Reading a minibinder interface, swap by swap

The target is a DUF5615 domain-containing protein: MLRLLLDECLSPTLVARAQARGVDATHVRFLGKAGYQDYNLIDIILAGEYCFVTNNARDFLKLFAEVEWHDGLVIILPQTRLAEQIVLFEAALDFVGGLDHTINRVVEVHSATDIRLSNLPPDELR

The starting binder is a 64-residue minibinder: VNPDEEIDSDLRAAEIAIEITKAFLRQGGLSREKRRNNKMLLAYNKQLRREGRAAVKARAARQQ

Predicted structure:
């Protein structure tokens, strides 16, 4: 069951686009208490079993690398205006919707037509 | 990078989000938390629409 949580840097308007596609989503602004501090936010993400969506690759790749199990991280790398942000987010929704699971996966959106999937922690163990 | 296109696209995005959110709320069956979140989302996008409408009006006044 895919559940998205959108980071503060992304428009709350994107939640409606996920809902139109039947994807459960919310935004950090809609959390009942201050759930947007980085260390507190990681706990909320994990406890809620959210696939987390953000522009902030550096901070969240670092945080998620320290977690044994997570429900996925989606990074929208271009920092754009709302119209393009919508295009990138909808492309991400389509890509993620095609996956059988998001456990310990990172989806990097470089453009609407360049979306890359990887593992975090990396799949280096034998 | 056209400011007038930005105004129009922001207004259109807010209008679409309002329609989707109203439809979602109308269906019923939402948990209390989900209903609250969707009311907050609706309020957010109505404010964005107000801002867009004001910007369109200001543009029209400049163009006479």
């Amino acid at each position: 069951m895919l559940r998205l949580l959108l980071d503060e840097c992304l428009s709350p308007t994107l939640v409606a686009r996920a809902q139109a596609r039947g994807v459960d989503a919310t935004h950090v602004r809609f959390l009942g208490k201050a759930g947007y501090q980085d260390y507190n936010l990681i706990d909320i993400i994990l406890a809620g079993e959210y696939c987390f969506v953000t522009n902030n690759a550096r901070d969240f790749l670092k945080l998620f690398a320290e977690v044994e199990w997570h429900d996925g991280l989606v990074i929208i790398l271009p920092q754009t205006r709302l119209a393009e942000q919508i295009v990138l987010f909808e492309a991400a929704l389509d890509f993620v919707g095609g996956l059988d699971h998001t456990i310990n996966r990172v989806v990097e959106v470089h453009s609407a037509t360049d979306i890359r999937l990887s593992n975090l922690p990396p799949d280096e163990l034998r | 990078v056209n400011p007038d296109e930005e105004i129009d696209s922001d207004l259109r995005a807010a209008e679409i989000a309002i329609e989707i959110t109203k439809a979602f709320l109308r269906q019923g069956g939402l948990s209390r938390e989900k209903r609250r979140n969707n009311k907050m989302l609706l309020a957010y996008n109505k404010q964005l629409r107000r801002e867009g409408r004001a910007a369109v009006k200001a543009r029209a006044a400049r163009q006479q």

The site centres on a target helix bearing Pro12, Thr13, Val15, Ala16, Gln19 and Ala20, with Asp24, Arg29, Phe30 and Arg81 also taking part. The binder meets it with two helices. All structures and changes in binding here come from computation, not measurement. Each mutant is compared with the parent, the best design so far.

Problem: Binder Tyr44, on the second helix, rests against target Pro12 and Arg29. After Y44M, does the binder attach better?

Solution: No, it is predicted to attach far less well. The mutant cannot be placed reliably on the target. Flexible methionine may be a poor substitute for a broad ring against proline.

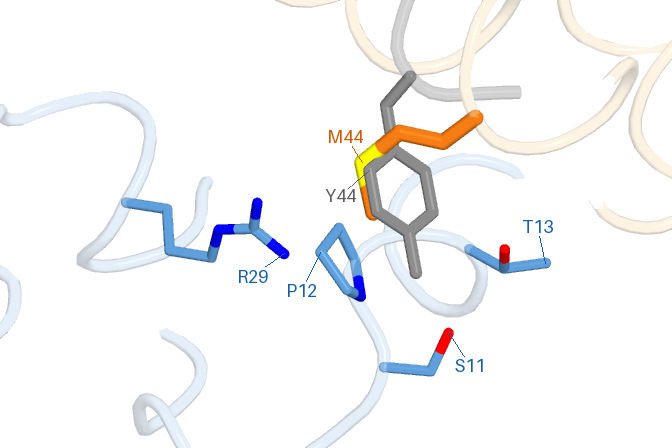
Y44M near target Pro12 and Arg29, with the old side chain gray, the new one orange and target residues blue. In every panel, a dashed line is a polar contact in that particular model; the text follows the consensus of the predictions, so the two can differ.

Problem: Binder Lys34, on the second helix, forms a salt bridge with target Asp24. Is K34L a favourable change?

Solution: No, it is predicted to be very unfavourable, and the binding position becomes uncertain. Leucine probably fits poorly beside a charged carboxylate that prefers water or polar partners.

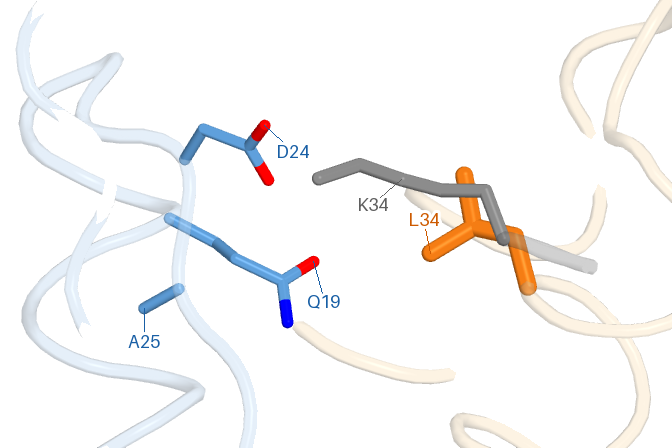
K34L near target Gln19, Asp24 and Ala25.

Problem: Will Y44N, replacing the binder's ring against target Pro12 and Arg29 with a small amide, let it engage more strongly?

Solution: No, it is expected to engage less strongly. No dependable arrangement emerges, but asparagine is plausibly too short and polar to cover the proline.

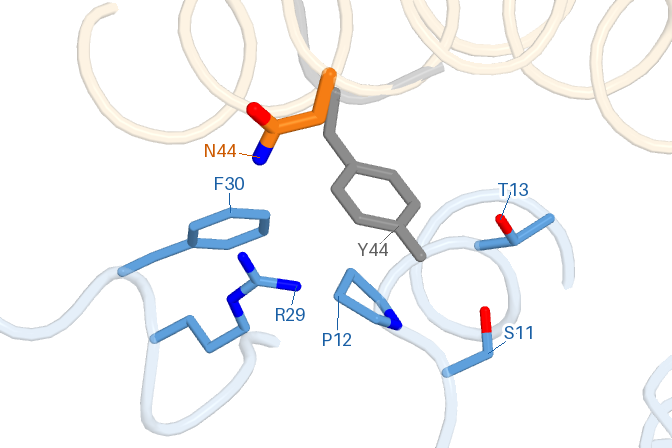
Y44N laid onto the parent's pose, near target Pro12, Arg29 and Phe30.

Problem: K34Q puts a neutral amide in place of the binder lysine that pairs with target Asp24. Does the binder attach better?

Solution: Yes, it is predicted to attach better, and this mutant becomes the parent. Gln34 only grazes Asp24, and binder Leu41 loses its contact with target Pro12, so the contacts do not explain the gain. Taken with the leucine result, it suggests that polarity matters more here than the salt bridge.

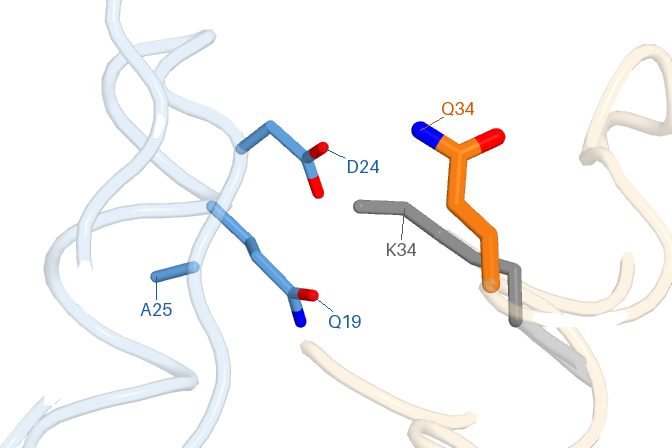
K34Q near target Gln19, Asp24 and Ala25.

Problem: Binder Ile20, on the first helix, sits against target Ala16 and Ala20. Is I20M favourable for binding?

Solution: No, the prediction is strongly unfavourable, with no clear docking position. The two alanines offer a shallow, nonpolar patch that may suit compact, branched isoleucine better than a longer, flexible chain.

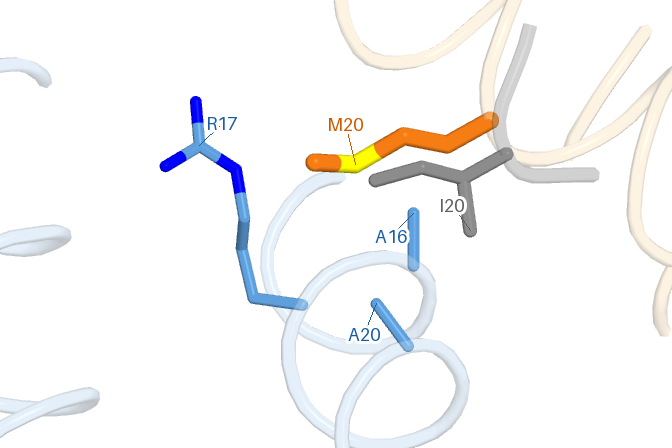
I20M near target Ala16, Arg17 and Ala20.

Problem: Will I20W, bringing a large ring to the binder position facing those same target alanines, strengthen engagement?

Solution: No, modelled engagement is far weaker, and the complex is too uncertain to read contacts from. Tryptophan may be too bulky where the helices approach closely.

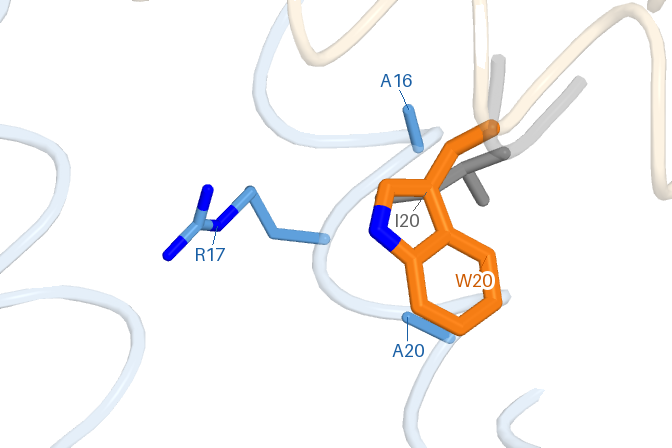
I20W near target Ala16, Arg17 and Ala20.

Problem: I20E gives the binder an acid where isoleucine meets target Ala16 and Ala20, close to Arg17. Does it attach better?

Solution: No, it is predicted to attach far less well, without a trustworthy placement. Burying a charge against alanines probably costs more than the nearby arginine could repay.

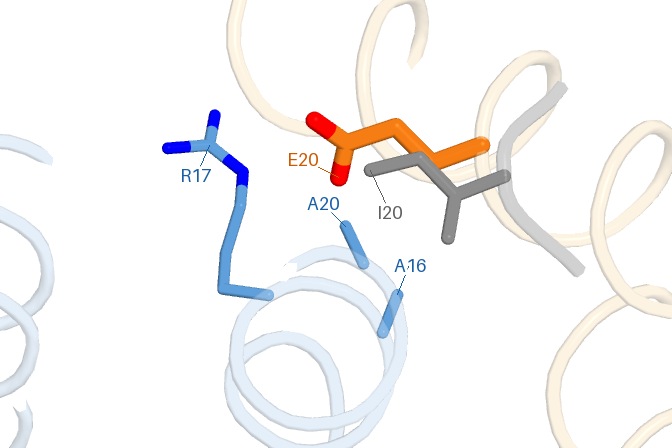
I20E near target Ala16, Arg17 and Ala20.

Problem: Binder Met40, on the second helix, lies against target Phe30. Is M40T a favourable swap?

Solution: No, it is computed to be very unfavourable, leaving the binding geometry unresolved. Threonine probably cannot reach the ring as methionine does, and its branching near the backbone is less suited to a helix.

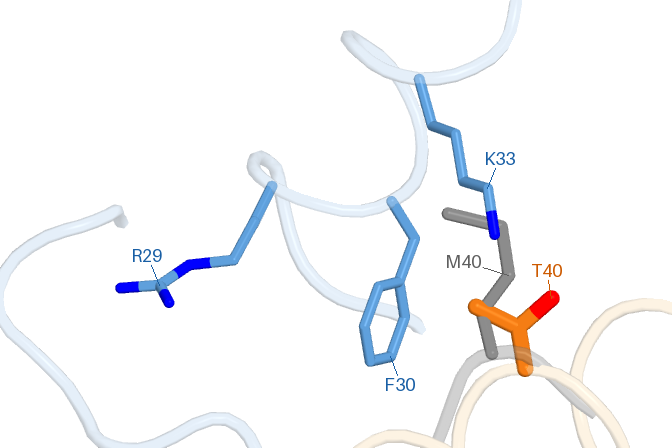
M40T near target Arg29, Phe30 and Lys33.

Problem: Binder Asn38, on the second helix, hydrogen-bonds to target Gln19. Will N38G let the binder engage more strongly?

Solution: Yes, far more strongly in the prediction, and the parent now carries K34Q and N38G. Gly38 hardly meets Gln19, but binder Thr21 gains a hydrogen bond to it, and binder Val1 gains contact with target Arg81. Removing the side chain may let Gln19 settle against the first helix, outweighing glycine's usual cost to helix stability.

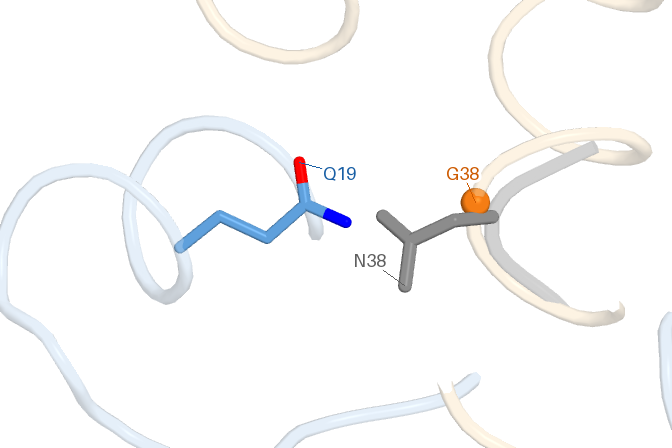
N38G near target Gln19.

Problem: Binder Phe24, on the first helix, leans on target Gln19. After F24T, does the binder attach better?

Solution: No, predicted attachment is far poorer. Thr24 scarcely reaches Gln19, and the hydrogen bond from binder Thr21 disappears too. The ring likely both covers Gln19 and holds it in position for that bond.

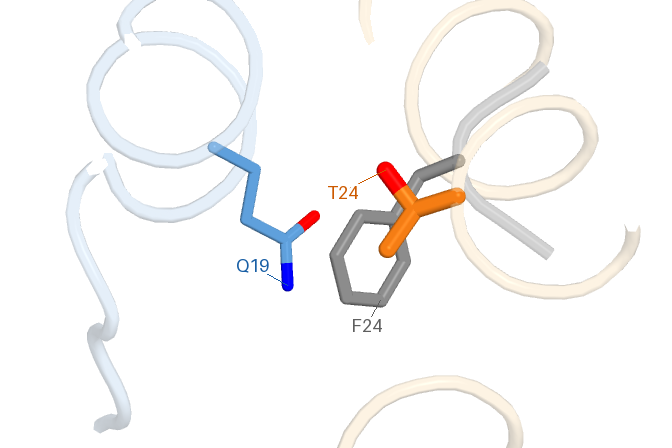
F24T near target Gln19.

Problem: Binder Asn45, on the second helix, hydrogen-bonds to target Thr13. Is N45S favourable for binding?

Solution: No, it is predicted to be highly unfavourable. Ser45 only brushes Thr13. Binder Ala17 and Tyr44 pick up contacts with that threonine, while binder Thr21 loses its bond to target Gln19. Serine seems too short to replace the amide, and the added packing apparently does not compensate.

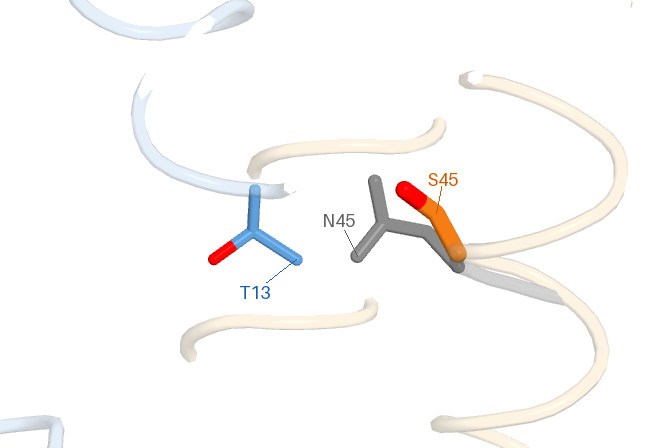
N45S near target Thr13.

Problem: Binder Glu6, early in the first helix, lies against target Arg81 and forms a salt bridge with it. Will E6Y strengthen engagement?

Solution: Yes, engagement is expected to be stronger, and E6Y joins K34Q and N38G in the parent. Tyr6 keeps contact with Arg81 without the salt bridge, while binder Val1 loses its contact there. An aromatic face can lie well against arginine, which may be worth more than an exposed charge pair.

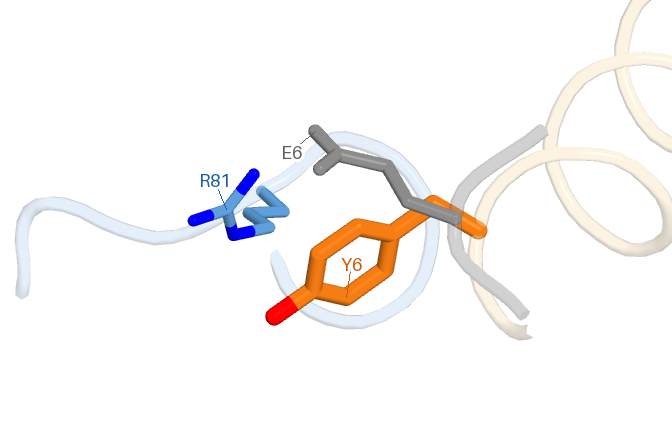
E6Y near target Arg81.

Problem: In this parent, binder Tyr44 rests on target Pro12. After Y44W, does the binder attach better?

Solution: No, it is predicted to attach about as before, so the parent keeps tyrosine. Trp44 touches both Pro12 and target Arg29, but contacts from binder Ile20 to target Gln19 and from binder Asn37 to target Thr26 are lost. Another aromatic ring appears acceptable, with gains and losses perhaps cancelling.

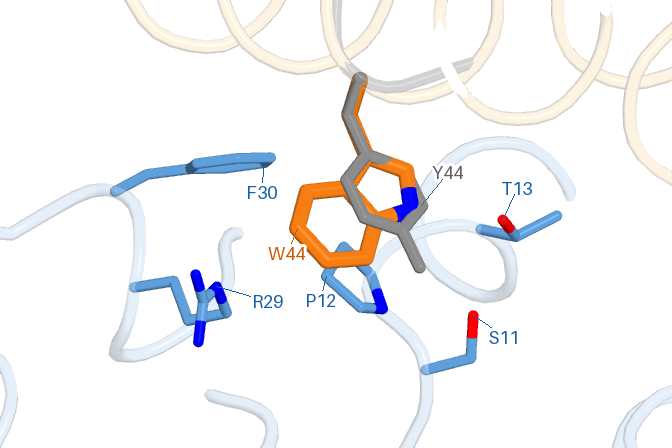
Y44W near target Pro12, Arg29 and Phe30.

Problem: Binder Ser9, on the first helix, makes only glancing contact with target Ala83. Is S9V a favourable change?

Solution: No, it is modelled as very unfavourable. Val9 does settle against Ala83, but binder Ile20 loses contact with target Gln19. Extra bulk at this end may shift the binder's seating on the central helix.

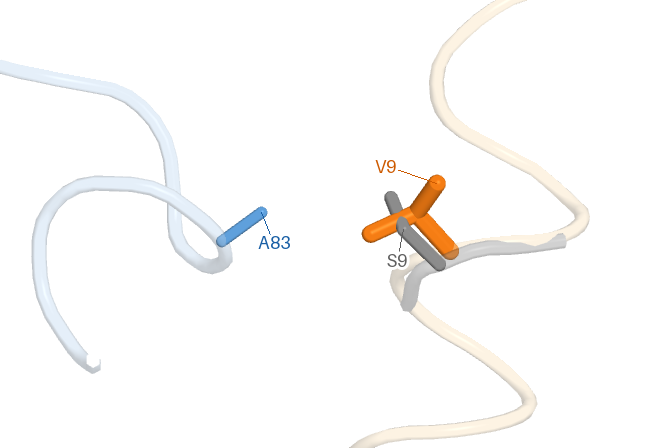
S9V near target Ala83.

Problem: Y44E replaces the binder's ring on target Pro12 with an acid, near target Arg29. Will the binder engage more strongly?

Solution: No, it is predicted to engage far less strongly, and no reliable complex emerges. As with methionine and asparagine, the missing aromatic surface is the likely cause, and an opposite charge near Arg29 does not appear to make up for it.

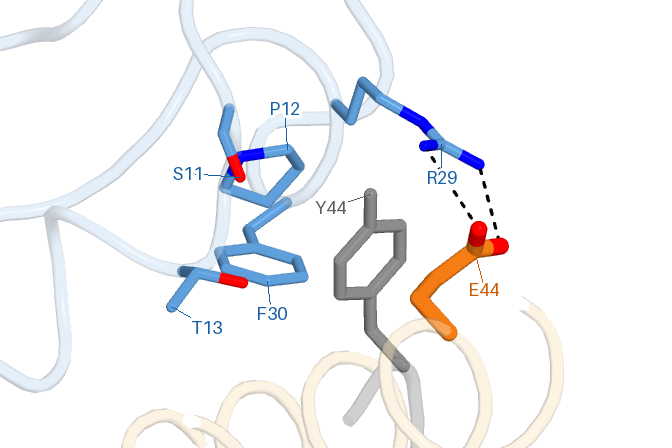
Y44E near target Pro12, Arg29 and Phe30.

Problem: Binder Asn45 both presses against target Thr13 and hydrogen-bonds to it. After N45L, does the binder attach better?

Solution: No, computed attachment is far worse, and the binder's placement is in doubt. Leucine is similar in size but has no side-chain hydrogen bond to offer. Together with serine, it suggests that this position needs both reach and polarity.

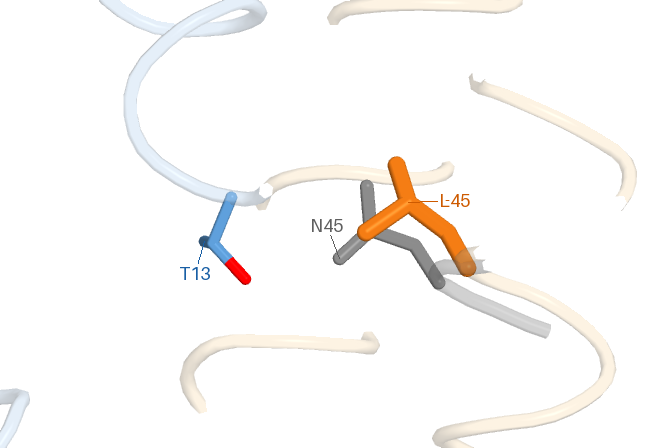
N45L near target Thr13.

The best design carries E6Y, K34Q and N38G, and is predicted to bind far better than the start, with a confidently modelled interface: VNPDEYIDSDLRAAEIAIEITKAFLRQGGLSREQRRNGKMLLAYNKQLRREGRAAVKARAARQQ

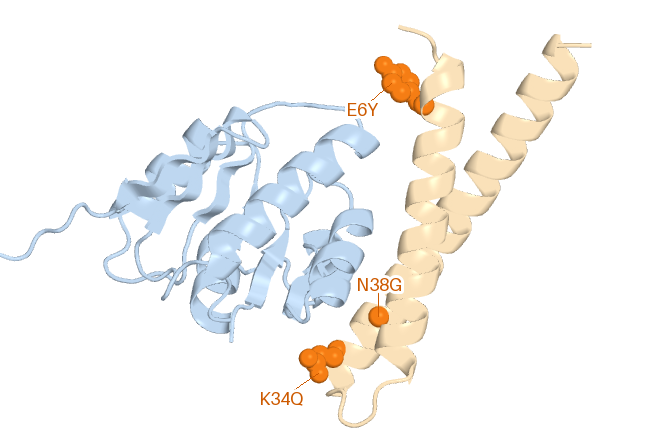
The final complex, with the target pale blue, the binder pale orange and the swaps E6Y, K34Q and N38G marked by orange spheres.

What does this target want from a binder? The predictions favour closely fitted nonpolar side chains: binder Ile20 against target Ala16, Gln19 and Ala20, a long Met40 against target Phe30, and an aromatic residue at binder position 44, tyrosine or tryptophan, over target Pro12. Binder Leu41, never swapped, spans target Pro12, Val15, Ala16 and Phe30 in the final model.

Around that core, they favour well-placed polar contacts. Binder Asn45 bonds to target Thr13, and binder Thr21 bonds to target Gln19, with the binder's Phe24 ring alongside and Gly38 apparently leaving room. In the final model, binder Arg36 also bonds to the backbone of target Phe30, and binder Asn37 to target Thr26 and the Ala25 backbone, though no swap tests either. At the edges, the predictions prefer binder Tyr6 by target Arg81 and binder Gln34 near target Asp24 to the original salt bridges.

On the binder, they argue against losing the rings at 24 and 44, shortening Met40 to threonine, replacing Asn45 with serine or leucine, trading Ile20 for something longer, bulkier or charged, and placing valine at 9 or leucine at 34.